# Tuning a nanobody against Mini-ribonuclease 3

The target is Mini-ribonuclease 3 from Peptoniphilus, or possibly one domain of it. The site spans two helices and the C-terminal tail, where acidic side chains surround a small hydrophobic patch.

Target sequence: MDENLNIFLSKGKILTKDQARQYSPLALAFIGDGVYELFIRTKVLNKNKKASTLHRESAREVKASAQARKILEIMDLLEEDEIYIFKRGRNAKPHTMAKNASVIDYKNATGLEALFGYLYLTGQDLRMSQLIDLMEEK

Starting nanobody: QVQLVESGGGLVQAGGSLRLSCAASGFTDSIKFTAWFRRAPGKEREFVAAIRWSRGSAFYTDSVKGRFTISRDHAKNTVSLQMNSLRPEDTAVYYCATKLRGSSSKYWGQGTRVTVSA

Folding the sequences together gives this model.
């Protein structure tokens, strides 16, 4: 288990699943956006590449269309509580939306981010790694 | 195009074991993962276990952890599900499904029936 990720939970506080569910789905997506990007950046960093390549590759993987495709590929492998959180994020009314992203892609991407926010706040680091492994093409 | 054939289902008493097999044929070089799903009477299909074909990483739904083991055999192009300590609630039709790299959809087998009697 990667204990460095847990340091971001100041005071060492891990929420219960019920406590995390009290956050709005957009608040979960807010924190999940950062968490998901951290995992992706860590994945691409494992290769000897220039910083410009690292930025380009990470951006390609975190854009809404890529996130939407990946979560849809593994949706039927999710647990019941994970599906619930994903749907809350997907169905949430967005404050802003990228001009070039499809509405469906943006909603599914928001659902994925809400799911990662939920897993992060509840201390489910191994589960996040497993989902990244399942979503990885190679 | 990949064709999947499940086998190994049957009737077994609670506490017993069964081993399911999923044989893949056709274009199998790009298999990303194979998963087992099950559908109990009157219920929706649910995820049971998955294995990454090349990496061998295995994933399980909570209700089967510690009782079921998924494995793959590259030489035979098969994925197996060893089901131990079976319970009546494990009664279902079990389906294997294979996801190919670069594809958004899965290939499905026809299913094999497992009945666990009390």
């Amino acid at each position: 288990m990667d204990e460095n990720l847990n340091i971001f939970l100041s005071k060492g506080k891990i929420l219960t699943k019920d406590q995390a569910r009290q956050y709005s789905p957009l608040a979960l997506a807010f924190i999940g956006d950062g968490v998901y990007e951290l995992f992706i950046r860590t994945k691409v960093l494992n290769k000897n590449k220039k910083a410009s390549t690292l930025h380009r590759e990470s951006a390609r993987e975190v854009k809404a269309s890529a996130q939407a495709r990946k979560i849809l590929e593994i949706m039927d492998l999710l647990e019941e509580d994970e599906i619930y959180i994903f749907k809350r994020g997907r169905n949430a009314k967005p404050h802003t939306m990228a001009k070039n992203a499809s509405v469906i892609d943006y909603k599914n991407a928001t659902g994925l981010e809400a799911l990662f926010g939920y897993l992060y706040l509840t201390g489910q680091d191994l589960r996040m790694s497993q989902l990244i492994d399942l979503m990885e093409e190679k | 195009q990949v064709q999947l054939v499940e086998s190994g289902g049957g009737l077994v008493q609670a506490g017993g074991s069964l081993r399911l097999s999923c044989a893949a044929s056709g274009f199998t070089d790009s298999i990303k993962f194979t998963a087992w799903f099950r559908r109990a009477p009157g219920k929706e299909r649910e995820f049971v276990a998955a294995i990454r074909w090349s990496r061998g990483s295995a994933f399980y739904t909570d209700s089967v952890k510690g009782r079921f083991t998924i494995s793959r055999d590259h030489a035979k192009n098969t994925v197996s599900l060893q089901m131990n300590s079976l319970r009546p609630e494990d009664t279902a039709v079990y389906y294997c499904a294979t996801k190919l790299r670069g594809s958004s959809s899965k290939y499905w087998g026809q299913g094999t029936r497992v009945t666990v009697s009390a």

All structures and binding changes here come from computation, not laboratory measurement. Numbering runs sequentially along each chain, without an antibody scheme, and residues belong to the nanobody unless marked as the target's. Each trial mutates the working design, the best so far, and is compared with it.

## The CDR loops and the target's tail

Trial 1 combines Ser30Arg, Arg52Lys, Ser103Tyr and Ser104Thr. The serines make little or no contact, while Arg52 in CDR2 salt-bridges target Asp133 and hydrogen-bonds to the target backbone at Asp133 and Lys138. Where does the variant land relative to the start?

Prediction: Above it, becoming the working design. Lys52 keeps those bonds and adds one to the backbone of target Glu136, which Lys32 releases. Phe33 gains contact with target Ile74. Lysine may fit the tail better, but no single mutation can take the credit.

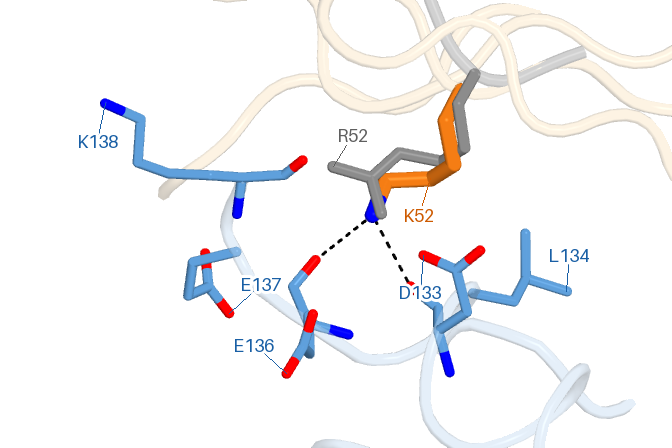
Arg52Lys near target Asp133, Glu136 and Lys138, with the old side chain gray, the new one orange and target residues blue. Each close-up shows one of several predicted models, with close polar atoms joined by dashes; only those that persist from model to model count as bonds in the text.

Trial 2 makes Lys99Arg and Arg101Pro in CDR3. Lys99 lies against target Glu73 and salt-bridges it, while Arg101 grazes target Glu137. Which direction does binding move?

Prediction: Sharply downward, with no reliable bound structure. Arginine preserves the charge at 99, so its shape, or proline's backbone constraint, may be responsible.

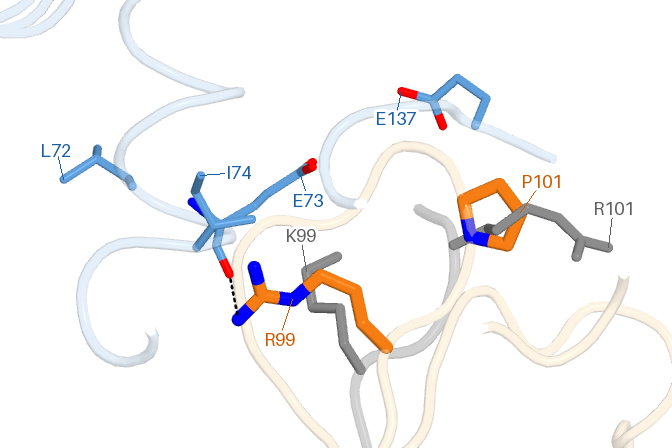
Lys99Arg and Arg101Pro near target Glu73 and Glu137.

Trial 3 pairs Lys52His with Ser54Arg. Lys52 bonds to target Asp133, Glu136 and Lys138, the last of which Ser54 only brushes. Is this variant worse at binding than the working design?

Prediction: Yes, far worse. Arg54 bonds to the backbone of target Lys138, but His52 hardly reaches the target, and Arg55 and Ser57 each lose a hydrogen bond. Histidine, shorter and mostly neutral, probably cannot replace lysine here.

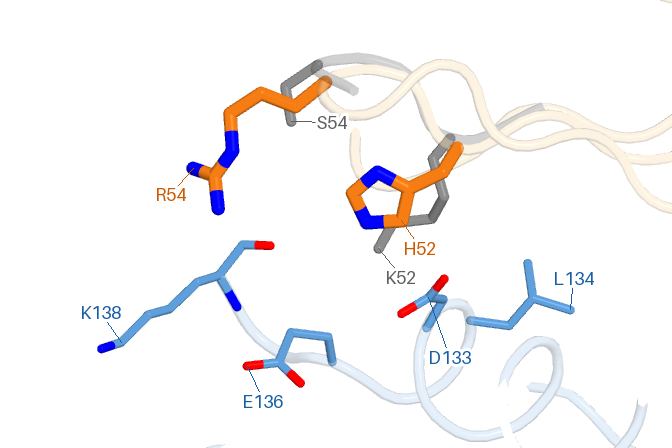
Lys52His and Ser54Arg near target Asp133 and Lys138.

Trial 4 makes Lys52Asn alone, replacing the same lysine with a small amide. Where does it land relative to the working design?

Prediction: Below it. Asn52 hydrogen-bonds to target Asp133, but the salt bridge and the backbone bonds to target Glu136 and Lys138 disappear. This suggests that position 52 needs reach and positive charge.

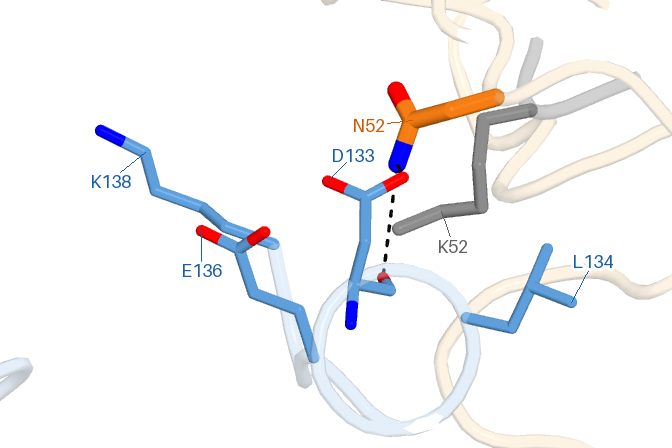
Lys52Asn near target Asp133, Glu136 and Lys138.

## The middle of CDR3

Trial 5, Arg101Gln, removes a positive charge that skims target Glu137. Which direction does binding move?

Prediction: It stays about flat, and Arg101 is retained. Gln101 only brushes target Glu137 and Lys138, so charge here appears to contribute little.

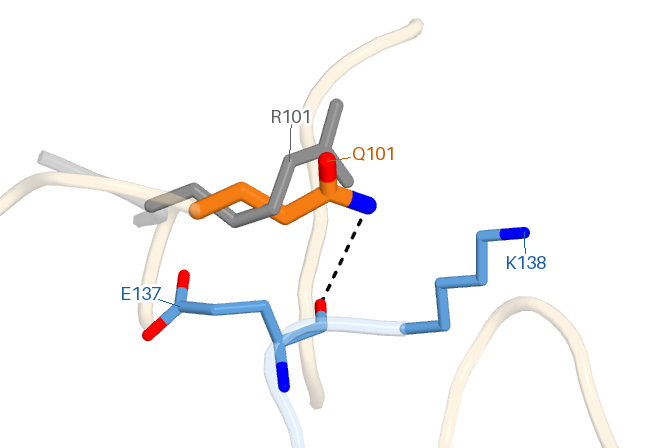
Arg101Gln near target Glu137 and Lys138.

Trial 6, Tyr103Gly, removes a ring with no lasting target contact. Is this variant worse at binding?

Prediction: No, it is about equivalent, and Tyr103 stays. Gly103 grazes target Glu73, and the ring seems dispensable.

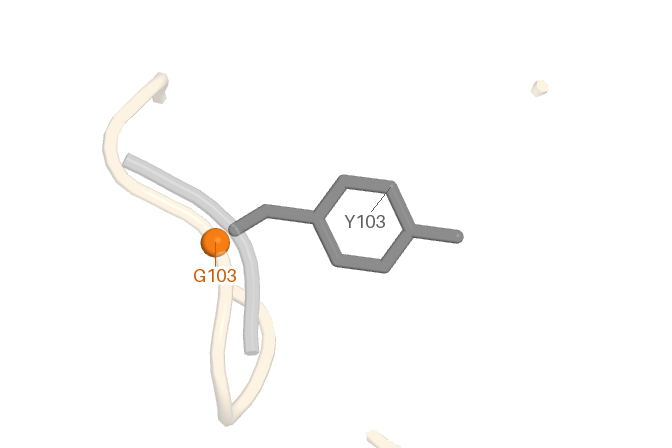
Tyr103Gly, with no target residue close enough to draw.

## The loops across both helices

Trial 7 combines Lys52Asn, Lys99Arg, Arg101Lys and Gly102Tyr. Lys52 and Lys99 salt-bridge target Asp133 and Glu73 respectively, while the other two make little or no contact. Where does the variant land?

Prediction: Far below the working design, with no dependable placement on the target. Lys52Asn alone costs less, so the CDR3 mutations probably add to the damage.

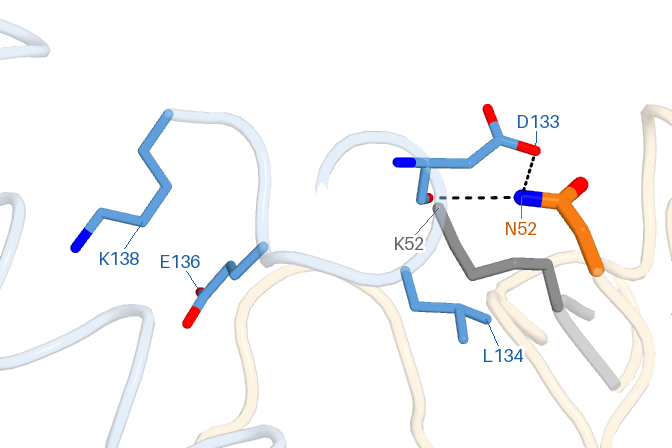
Lys52Asn near target Asp133, Leu134 and Glu136.

Trial 8, Ser54Pro, alters a CDR2 residue in faint contact with target Lys138. Which direction does binding move?

Prediction: Downward. Pro54 makes no lasting contact, and Arg55 loses its bond to the backbone of target Lys138, although Arg101 gains one to that of target Glu137. Proline may restrict the loop in a way that misplaces its neighbor.

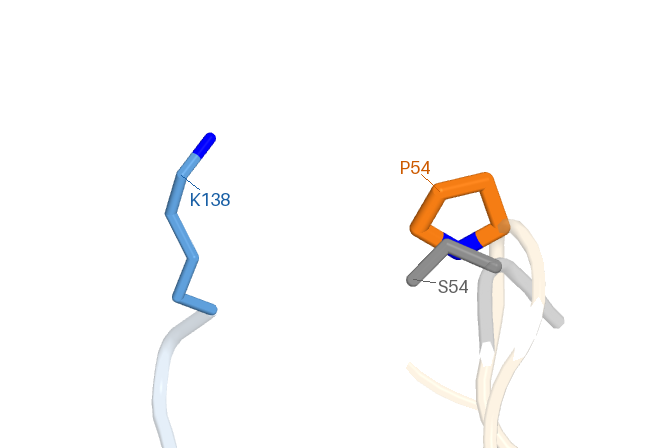
Ser54Pro near target Lys138.

Trial 9 joins Phe33Tyr with Lys52His. Phe33 in CDR1 rests on target Ile74 and Leu77, and Lys52 holds target Asp133 and the tail. Is this variant worse at binding?

Prediction: Yes, much worse. Tyr33 touches target Leu77 and Leu134 and bonds to the backbone of target Glu73, but His52 loses lysine's bonds and Lys99 loses its salt bridge. The resemblance to trial 3 implicates histidine and leaves tyrosine's own effect unknown.

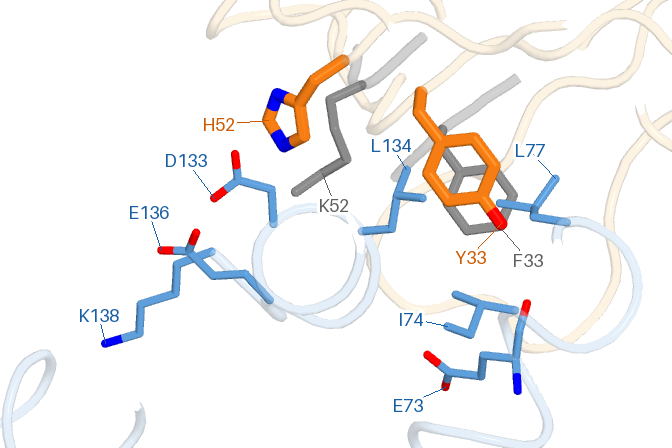
Phe33Tyr and Lys52His near target Glu73, Leu77 and Asp133.

Trial 10 makes Asp29Ser, Lys99Ile, Tyr103Arg and Lys106Tyr. Asp29 and Tyr103 have no stable contacts, while Lys99 and Lys106 salt-bridge target Glu73 and Asp76 respectively. Where does the variant land?

Prediction: On par with the working design, so it is not adopted. Both bridges vanish, yet Ile99 still lies against target Glu73 and Tyr106 keeps a bond to that residue's backbone. New CDR3 contacts with target Arg69 and Glu137 may compensate, or the bridges may be worth little.

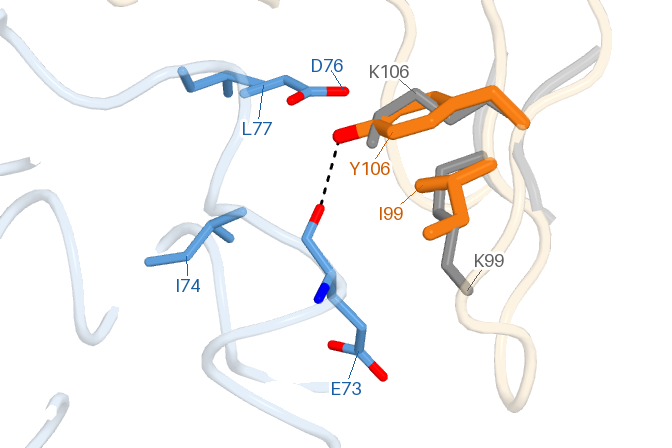
Lys106Tyr and Lys99Ile near target Glu73 and Asp76.

Trial 11 combines Lys52His and Lys99Arg, changing partners of target Asp133 and Glu73. Which direction does binding move?

Prediction: Steeply downward, leaving no trustworthy complex to inspect. Every variant carrying either mutation fares badly, though neither is tested alone.

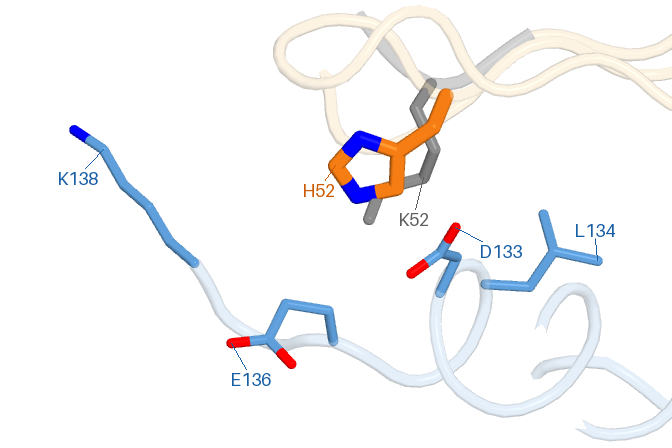
Lys52His near target Asp133, Glu136 and Lys138.

Trial 12 makes Phe33His, Ser54Asp, Arg55Gly and Phe59Ala. Phe33 covers target Ile74 and Leu77, and Phe59 covers target Gln130, Asp133 and Leu134. Ser54 skims the tail, while Arg55 salt-bridges target Asp133 and Glu136. Is this variant worse at binding?

Prediction: Yes, far worse, with no convincing bound arrangement. Losing hydrophobic surface while making CDR2 more negative probably suits this acidic site poorly.

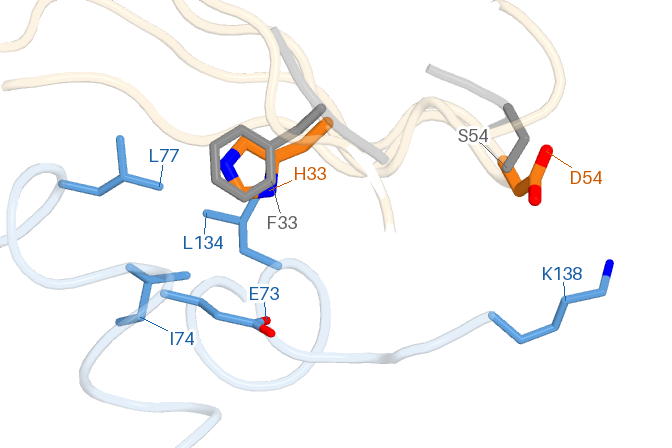
Phe33His and Ser54Asp near target Ile74, Leu77 and Lys138.

Trial 13 pairs Thr34Ile with Lys106Tyr. Thr34 in CDR1 has no persistent contact, while Lys106 bonds to target Asp76 and the backbone of target Glu73. Where does the variant land?

Prediction: Far below the working design, without a reliable complex to explain why. Since Tyr106 is tolerated in trial 10, Ile34 may disturb the nanobody's own packing, though that trial's other mutations could mask a cost.

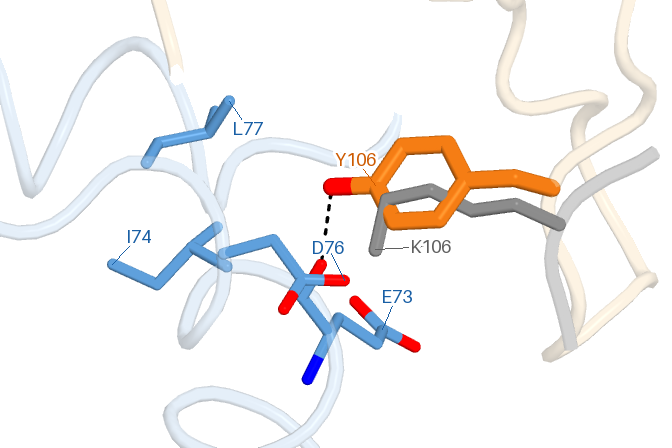
Lys106Tyr near target Glu73 and Asp76.

## Around target Glu73 and Asp133

Trial 14, Lys99Val, puts a small hydrophobic side chain in place of the lysine paired with target Glu73. Which direction does binding move?

Prediction: Upward, and Val99 joins the working design. It still touches target Glu73, and Thr104 now meets target Arg69, although Lys52 loses its salt bridge. Nonpolar packing seems to matter more than charge at 99, perhaps because stripping water from a lysine costs more than its bridge repays.

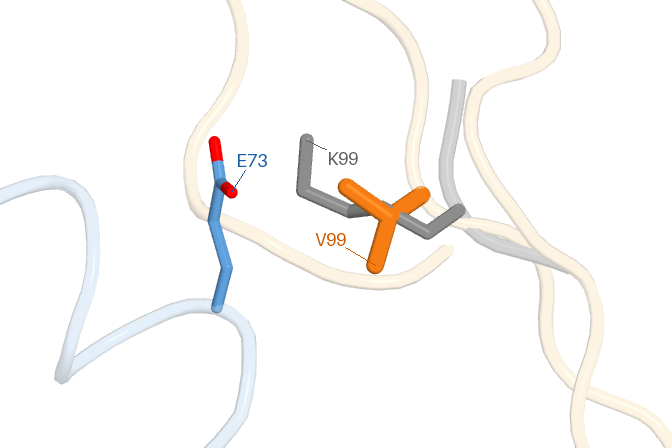
Lys99Val near target Glu73.

Trial 15 makes Val99Leu and Thr104Ser, at residues resting on target Glu73 and Arg69 respectively. Is this variant worse at binding?

Prediction: No, it is better, and both mutations are carried forward. Leu99 stays against target Glu73, and Ser104 brushes target Leu72 and Glu73. Lys52 regains its bridge to target Asp133 and contacts target Leu134. Leucine may fill the space better, but its effect cannot be separated from serine's.

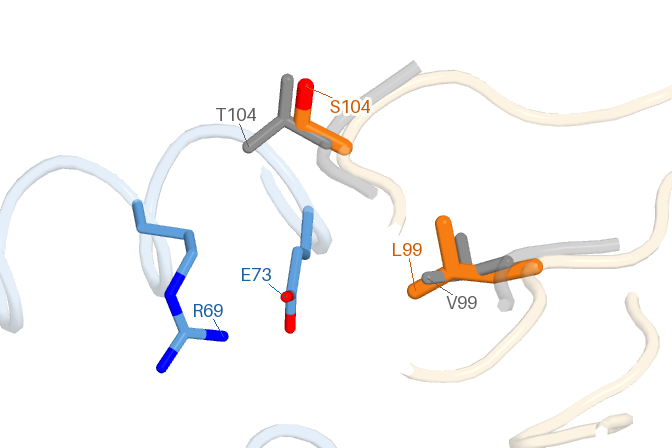
Thr104Ser and Val99Leu near target Arg69 and Glu73.

Trial 16, Arg55His, changes a CDR2 residue that now salt-bridges target Asp133 and leans on target Lys138. Where does the variant land?

Prediction: Roughly level with the working design, so Arg55 remains. His55 hydrogen-bonds to target Asp133, suggesting that a polar partner is enough here.

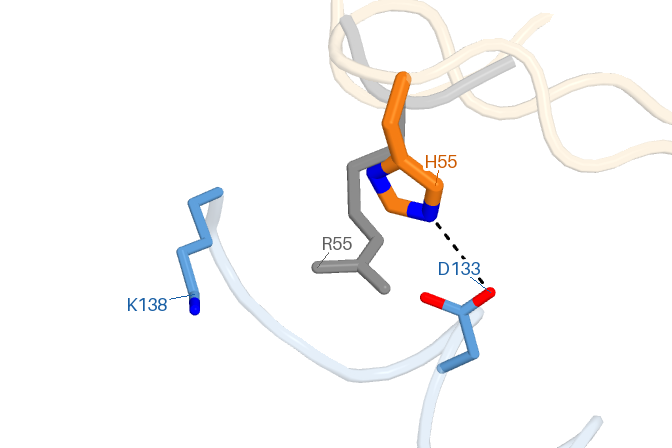
Arg55His near target Asp133 and Lys138.

Trial 17 combines Leu99Gly, Gly102Pro, Ser104Met and Lys106Val. Leu99 contacts target Glu73, Lys106 bonds to target Glu73 and Asp76, and the other two touch the target only lightly. Which direction does binding move?

Prediction: Far downward, with no credible bound structure. Lost packing, lost polar bonds and altered CDR3 flexibility could all contribute.

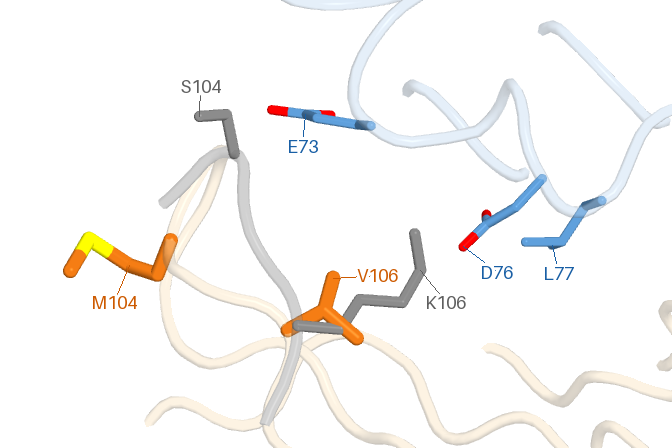
Lys106Val and Ser104Met, laid onto the working design's pose, near target Glu73, Asp76 and Leu77.

## The whole interface

The best design comes from trial 15 and differs from the start by Ser30Arg, Arg52Lys, Lys99Leu and Ser103Tyr. Its predicted binding is far better than the start's, though the modelled interface is only moderately certain.

Final nanobody: QVQLVESGGGLVQAGGSLRLSCAASGFTDRIKFTAWFRRAPGKEREFVAAIKWSRGSAFYTDSVKGRFTISRDHAKNTVSLQMNSLRPEDTAVYYCATLLRGYSSKYWGQGTRVTVSA

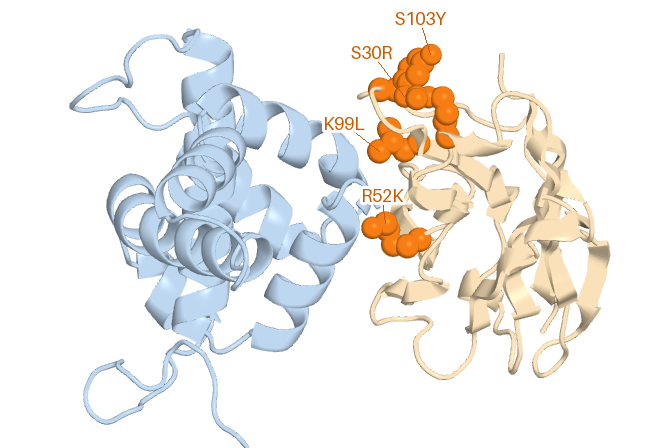
The final complex, with the target pale blue, the nanobody pale orange and side chains that differ from the start as orange spheres.

The predictions favor aromatic cover for the hydrophobic patch, surrounded by partners for the target's acids. Phe33, Phe59 and the framework's Phe37 and Phe47 together cover target Ile74, Leu77 and Leu134. Lys32 pairs with target Glu73 and Glu137, and Lys106 with target Asp76, although none of these positions is tested alone.

The clearest preferences are lysine at 52, reaching target Asp133 and the tail backbone, and an aliphatic side chain such as leucine or valine at 99, against target Glu73. Positions 55, 101 and 103 tolerate the single substitutions tried. The predictions argue against shorter, neutral residues at 52 and proline at 54. On the weaker evidence of combined mutations, they also discourage arginine at 99, isoleucine at 34, prolines in CDR3 and removal of the aromatic cover.